Engineer: The starting design is a helical minibinder against the purine-binding chemotaxis protein CheW from a Clostridia bacterium.

Target: MEQFVVFKLGQEEYGLDILKVQEIIRPFKPVKLPNSPDYVLGIIDLREEIIPIIDLKRFLNLGSLAETEETRIIVLKQNEHALGILVDEVEEVLRIDQQKITSSGDFEHNLNKEFIYGIAKVEGRLIVLLDLATVI

Starting binder: METDKEKFERLREKIPGTLSRALAIWGISASEEDGITFEEYIKKVRAVFREEFGDRYDSFFEKAEKLAQ

Folding the sequences together gives this model.
């Protein structure tokens, strides 16, 4: 876990292990599923693969996403399962040394610790590193 | 008696792929929160897929419906 896709939810920076990222796409309208949770936007058909799309900001209780030209879907894949997460903006791929990553247990935050791999402090930036394996 | 939750779990176990997993997870939630049966949920989702994709996924839904029998 040395390279991360860095993205924004609101004004805050988050990261995901690049090895879990299949691709990053511009949003197109998901097909809404009946009785799905509020954070589930629906599904998309991407090259004959059905991919559920979630509003990550809503899933993490960080507010509502307002779609802009910078909005992206990060498609995550683990094993045979795929998940799209809607984010406010994707910034870069960043290599982060393990020694700069502090476990989630040492930081005060509002996020469910189940989804936090750690927190990185890199050149004045605070990046919350997520582990969404249990969601996939 | 097999419960609706057990039917959704069997869907996930017997039919590989993301769609079966998503339907199982969200179908269990719908059953527990709204009282929707396995058969009702599968029919609702099939109708949405038919409207959006025509008959492309009919084979998947035929397999899913057979699991309820």
């Amino acid at each position: 876990m040395e390279q991360f896709v860095v993205f924004k939810l609101g004004q805050e920076e988050y990261g995901l292990d690049i090895l879990k990222v299949q691709e990053i796409i511009r949003p197109f309208k998901p097909v809404k599923l009946p009785n799905s949770p509020d954070y589930v936007l629906g599904i998309i058909d991407l090259r004959e693969e059905i991919i559920p799309i979630i509003d990550l900001k809503r899933f993490l209780n960080l507010g509502s996403l307002a779609e802009t030209e910078e909005t992206r879907i990060i498609v995550l894949k683990q094993n045979e399962h795929a998940l799209g997460i809607l984010v406010d903006e994707v910034e870069e791929v960043l290599r982060i040394d393990q020694q700069k990553i502090t476990s989630s247990g040492d930081f005060e935050h509002n996020l469910n610790k189940e989804f936090i791999y750690g927190i990185a402090k890199v050149e004045g930036r605070l990046i919350v590193l997520l582990d969404l394996a249990t969601v996939i | 008696m097999e419960t609706d939750k057990e039917k959704f779990e069997r869907l996930r176990e017997k039919i590989p792929g993301t769609l079966s997993r998503a339907l199982a997870i969200w179908g269990i939630s719908a059953s527990e929160e709204d009282g929707i049966t396995f058969e009702e949920y599968i029919k609702k989702v099939r109708a949405v897929f038919r409207e959006e994709f025509g008959d492309r996924y009919d084979s998947f839904f035929e397999k899913a419906e057979k699991l309820a029998q």

How does it sit?

Analyst: The structures and binding outcomes here are all computational estimates, and none has been measured. On the binder's second helix, Thr18 and Arg21 hydrogen-bond to the target's backbone, while Trp26 lies against a hydrophobic patch around the target's Pro37 and Val40. On the third helix, Tyr41, Lys44 and Val45 gather around the target's loop at Pro34 and Asn35, and Phe49 and Phe53 cover strand residues, including the target's Ile43. From the fourth helix, Arg56 and Tyr57 engage the target's Asp45.

Engineer: What does the swap Asp34Arg do, in the binder's second helix?

Analyst: It is predicted to bind about as well as the starting design, which remains the incumbent. Aspartate hydrogen-bonds to the target's Asn35, whereas arginine simply rests against it. Binder Lys44 and Thr18 also lose hydrogen bonds to the target's Asn35 and Glu80 respectively, while binder Trp26 gains contact with the target's Ser36. The position seems to tolerate a charge reversal.

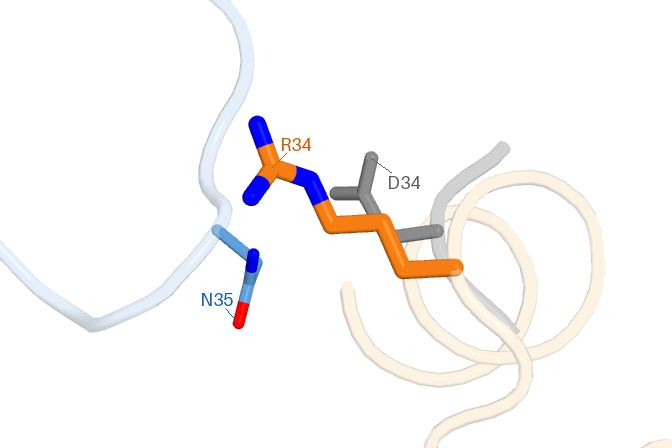
Asp34Arg beside the target's Asn35, with the old side chain in gray, the new one in orange and target residues in blue. In every panel, a dashed line is a polar contact in that particular model; the text follows the consensus of the predictions, so the two can differ.

Engineer: And Tyr57Val, in the fourth helix?

Analyst: That is predicted to bind far more weakly, so it is dropped. Tyrosine hydrogen-bonds to the target's Asp45 and lays its ring against the target's Ile50. The valine variant cannot be placed reliably, so its contacts are unknown. A short, branched side chain probably lacks the reach to cover this strand surface.

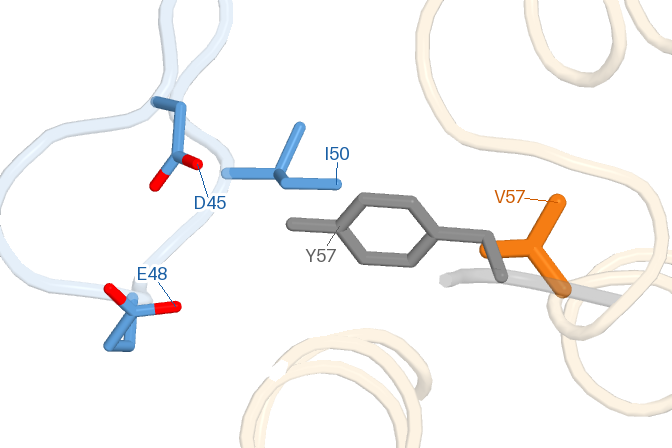
Tyr57Val with the target's Asp45, Glu48 and Ile50.

Engineer: What about Ile36Val, in a binder loop?

Analyst: Predicted binding is essentially unchanged, and the incumbent stays. Either side chain only grazes the target's Asn35, so trimming a carbon plausibly costs little. Binder Ile25 and Trp26 pick up contact with the target's Ile136, with no evident benefit.

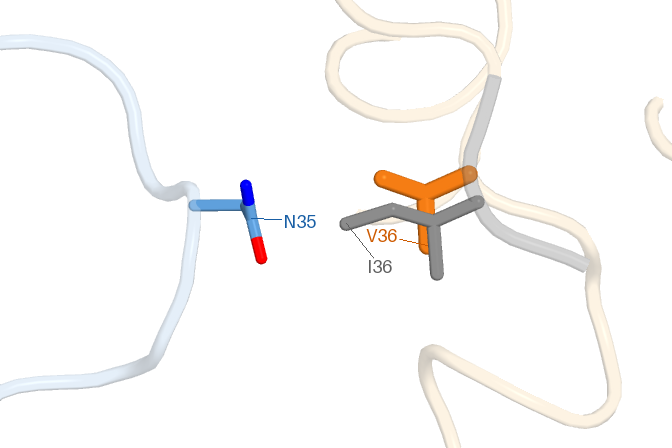
Ile36Val near the target's Asn35.

Engineer: How does Ser29His fare, in the second helix?

Analyst: It is predicted to bind more tightly and becomes the incumbent. Serine makes no consistent contact with the target, but histidine reaches the target's Ser36 and Pro37. Binder Trp26 also gains contact with the target's Ile43. The likely advantage is a flat, polar ring that can lie against an exposed proline and extend the interface.

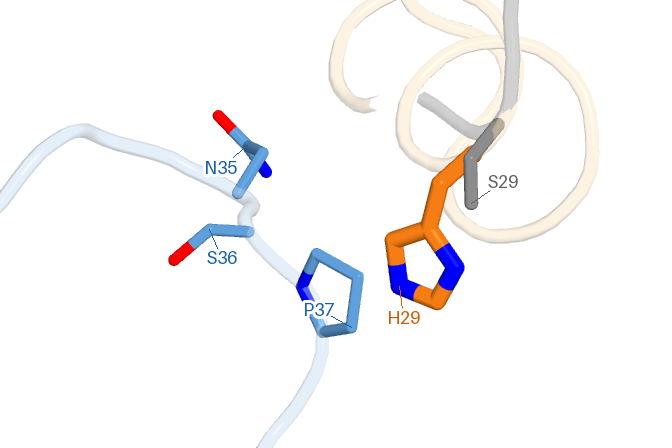
Ser29His with the target's Asn35, Ser36 and Pro37.

Engineer: Next door, what happens with Ala30Val?

Analyst: The swap is computed to be unfavorable and is not kept. Valine touches the target's Asn35, as alanine does, and binder Val48 gains contact with the target's Pro34. However, binder His29 leaves the target's Ser36, and binder Tyr57 loses its hydrogen bond to the target's Asp45. The extra bulk may shift how the binder sits against the loop.

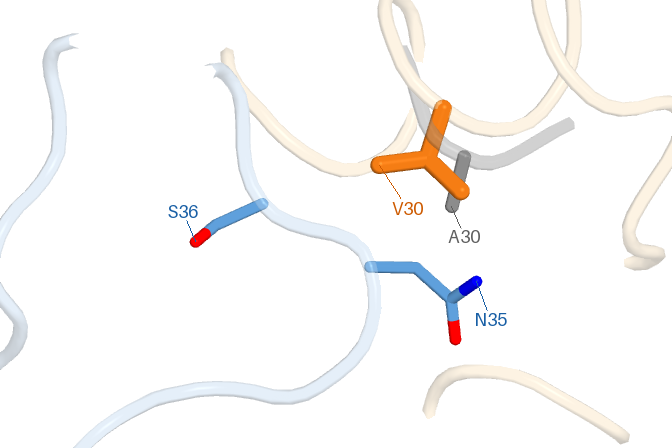
Ala30Val with the target's Asn35 and Ser36.

Engineer: And Ala30Asp at the same position?

Analyst: It is predicted to bind much worse, so alanine stays. No dependable binding arrangement emerges for this variant. Alanine's methyl group sits against the target's Asn35, and aspartate would bring both bulk and a charge that is costly to shield from water. Together with valine, this suggests a snug spot suited to a small, neutral residue.

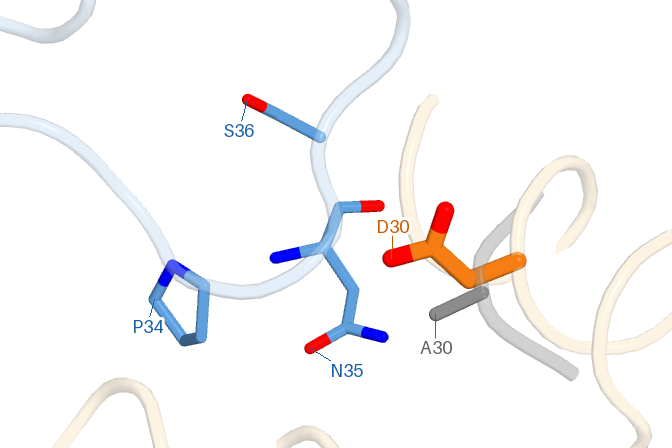
Ala30Asp with the target's Pro34, Asn35 and Ser36.

Engineer: Back at binder position 34, what does Asp34Ser do?

Analyst: It is computed to be roughly neutral, and the incumbent keeps aspartate. Serine gives up the hydrogen bond to the target's Asn35 and only brushes that residue. Since arginine also loses the bond without a clear penalty, it appears to contribute little, perhaps because water can take its place.

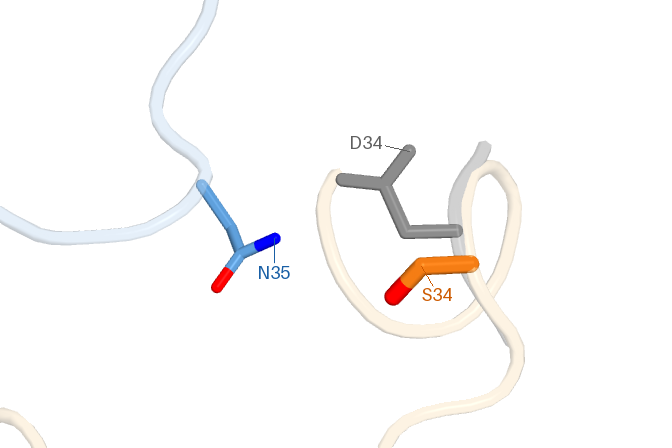
Asp34Ser beside the target's Asn35.

Engineer: Moving to the third helix, how about Phe49Gln?

Analyst: Binding is predicted to be far weaker, and the swap is discarded. Phenylalanine lies across the target's Ile43 and Ile50, and with glutamine the model finds no convincing placement. Those isoleucine side chains offer an amide no hydrogen-bond partner, so the loss of hydrophobic cover is a likely cause.

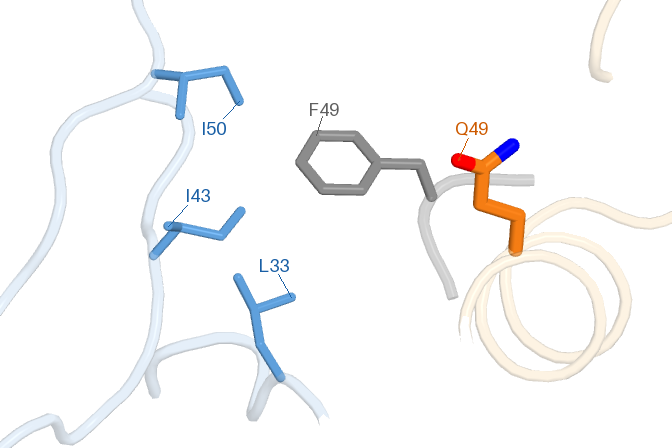
Phe49Gln, laid onto the earlier design's pose, with the target's Leu33, Ile43 and Ile50.

Engineer: What comes of Phe53Trp, a turn along that helix?

Analyst: It is predicted to bind about equally well, so phenylalanine is retained. In the incumbent, Phe53 touches the target's Ile43, Asp45 and Ile50. Tryptophan preserves those contacts and also reaches the target's Val31. There seems to be room for a larger aromatic ring, though no clear reward for it.

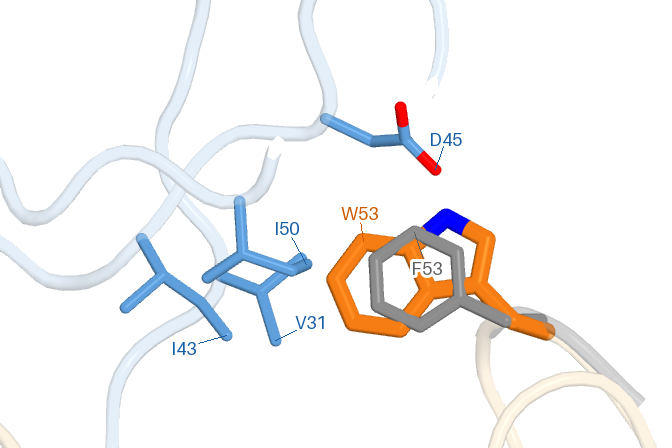
Phe53Trp with the target's Val31, Ile43, Asp45 and Ile50.

Engineer: And Thr18Arg, in the second helix?

Analyst: That variant is predicted to bind worse and is set aside. Threonine nestles against the target's Pro52 and hydrogen-bonds to the backbone of the target's Glu80 and Ala82. Arginine keeps the Glu80 bond, touches the target's His81 and Ala82, and forms a salt bridge with the target's Glu49. But it loses the Pro52 contact and the Ala82 bond, and brings its positive charge near the target's Lys77. The salt bridge apparently cannot offset the lost fit and the repulsion.

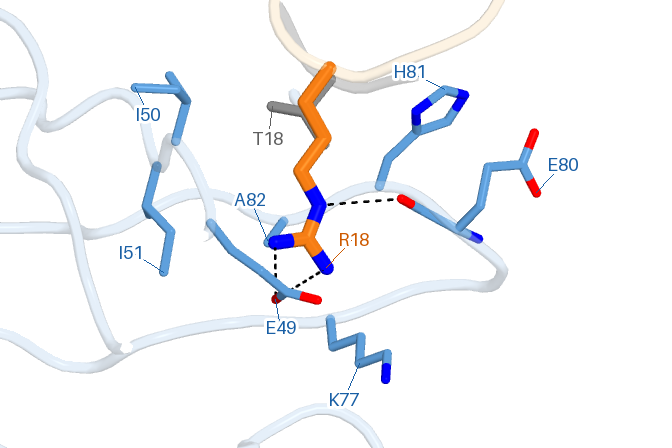
Thr18Arg with the target's Glu49, Ile50, Ile51, Lys77, Glu80, His81 and Ala82.

Engineer: Returning to binder position 49, what about Phe49Arg?

Analyst: It is computed to be strongly unfavorable, so the incumbent stands. As with glutamine, the complex has no trustworthy arrangement. Arginine would put a charged group where the phenyl ring covers the target's Ile43 and Ile50, which reinforces the inference that this patch needs a nonpolar partner.

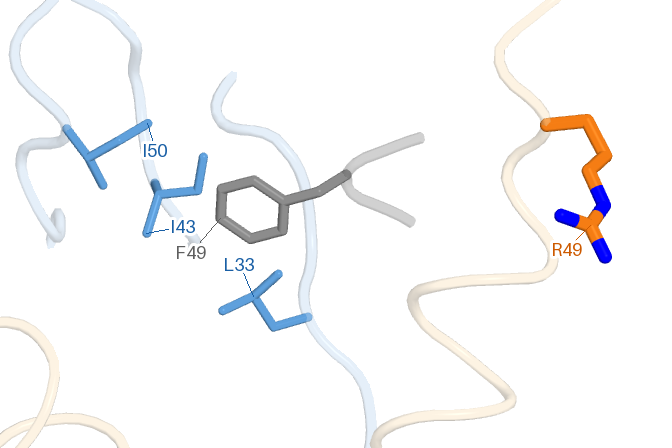
Phe49Arg, laid onto the earlier design's pose, with the target's Leu33, Ile43 and Ile50.

Engineer: How does Tyr41Asp do, in the third helix?

Analyst: It is predicted to bind much more weakly and is not carried forward. In the incumbent, tyrosine only skims the target's Pro34 and Asn35, yet the aspartate variant cannot be positioned with any certainty. Such light contact does not explain so large a loss. The ring may support the binder's own fold, or a negative charge may be unwelcome beside this loop.

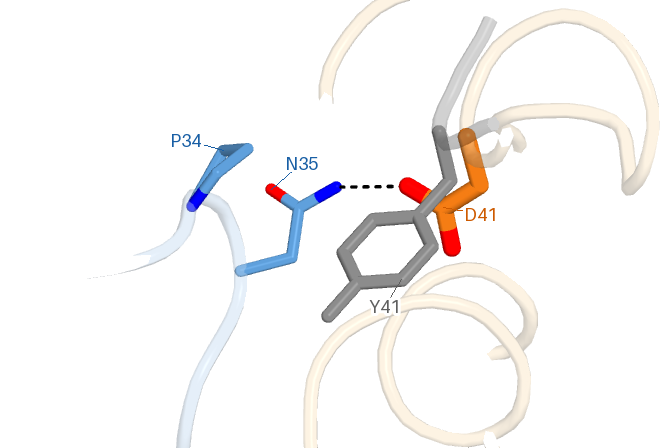
Tyr41Asp with the target's Pro34 and Asn35.

Engineer: What about Lys14Glu, in the first helix?

Analyst: The swap is computed to be favorable, and this step gives a new incumbent. Neither lysine nor glutamate makes lasting contact with the target, and the only contact change is that binder Trp26 leaves the target's Ile43. The contacts do not account for the gain. Reversing the charge could affect the binder's own helices or longer-range electrostatics, but that is conjecture.

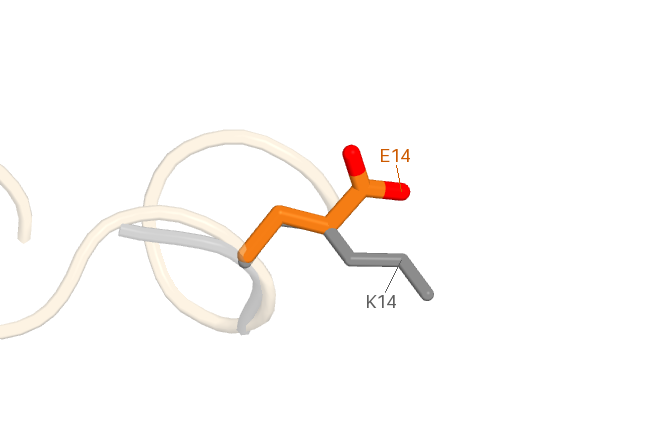
Lys14Glu, with no target residue close enough to be drawn.

Engineer: And Tyr57Trp, back in the fourth helix?

Analyst: Predicted binding hardly moves, so tyrosine remains. Tryptophan still lies against the target's Ile50 but lacks tyrosine's hydrogen bond to the target's Asp45. Set beside the valine result, this suggests that a large aromatic side chain matters more here than that bond does.

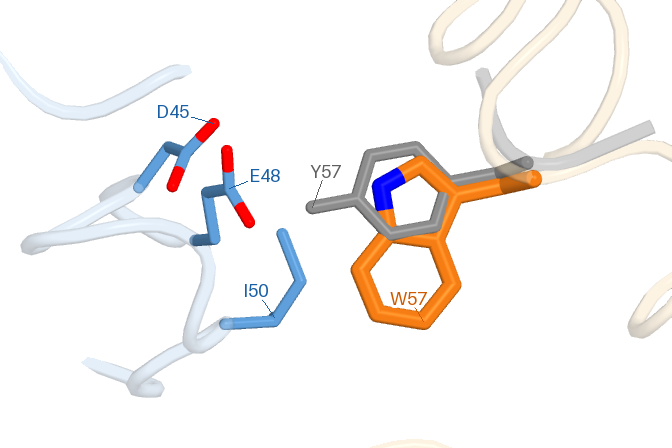
Tyr57Trp with the target's Asp45, Glu48 and Ile50.

Engineer: What does Trp26Leu do, in the second helix?

Analyst: It is predicted to bind better and takes over as the incumbent. Tryptophan touches the target's Leu33, Pro37, Val40 and Pro52, of which leucine keeps only Pro37 and Val40. Binder Tyr41 now settles against the target's Pro34, while binder Ile25 loses contact with the target's Ile136. A smaller hydrophobic side chain may let the binder seat more comfortably, even though it touches less of the target itself.

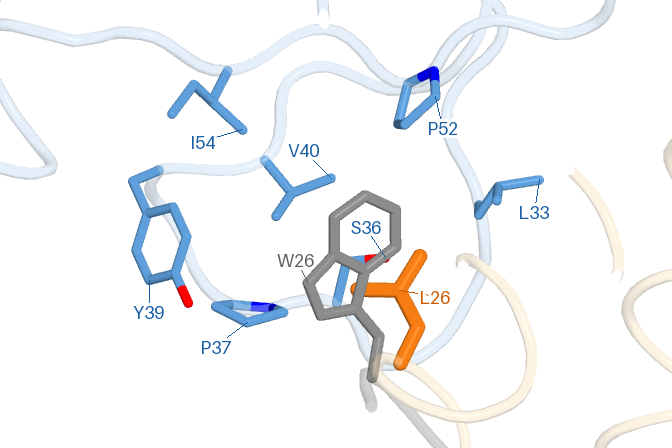
Trp26Leu with the target's Leu33, Ser36, Pro37, Tyr39, Val40, Pro52 and Ile54.

Engineer: And Phe49Leu, in the third helix?

Analyst: It is predicted to bind more weakly, so phenylalanine stays. Leucine holds on to the target's Ile43 but misses Ile50, and binder Phe53 slips off both isoleucines while gaining the target's Val31. Binder Tyr41 gains a hydrogen bond to the backbone of the target's Pro34, apparently without making up the loss. Hydrophobicity alone seems insufficient: the ring probably spans the patch and helps position Phe53.

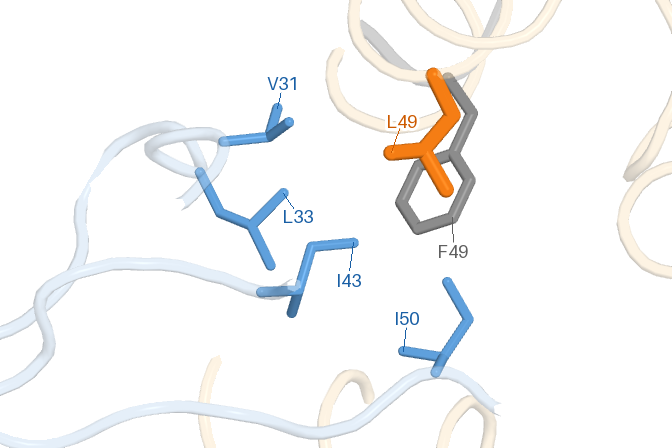
Phe49Leu with the target's Val31, Leu33, Ile43 and Ile50.

Engineer: Which design is best overall?

Analyst: The one carrying Ser29His, Lys14Glu and Trp26Leu. It is predicted to bind far more tightly than the starting design, and its interface is modelled with confidence.

Final binder: METDKEKFERLREEIPGTLSRALAILGIHASEEDGITFEEYIKKVRAVFREEFGDRYDSFFEKAEKLAQ

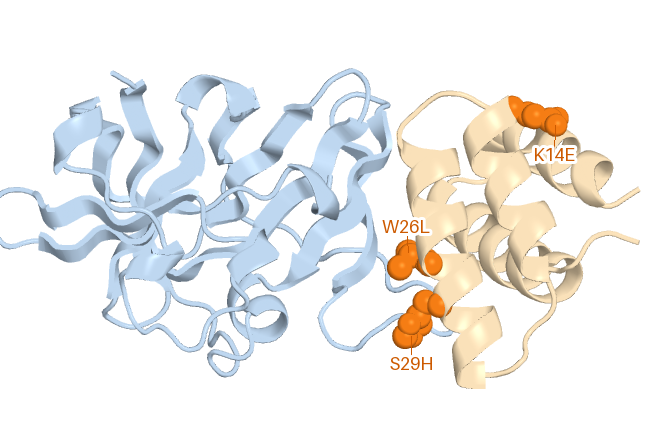
The whole final complex, with the target in pale blue, the binder in pale orange and the side chains that differ from the start as orange spheres.

Engineer: So what does this target want from a binder?

Analyst: The predictions favor aromatic cover for the target's Ile43 and Ile50: phenylalanine at binder position 49, phenylalanine or tryptophan at 53, and tyrosine or tryptophan at 57. Along the target's loop from Pro34 to Val40, they favor leucine over tryptophan at binder position 26, histidine at 29, a small alanine at 30 and tyrosine at 41. Binder Thr18 suits the target's backbone at Glu80 and Ala82, and glutamate is preferred at binder position 14 for reasons that remain unclear.

Binder Arg21, Lys44 and Arg56 also make polar contacts in the final model, though no step tests them, and binder positions 34 and 36 tolerate the swaps tried. The predictions argue against polar, charged or smaller side chains at binder position 49, valine at 57, added bulk or charge at 30, aspartate at 41, and arginine at 18, where it approaches the target's Lys77.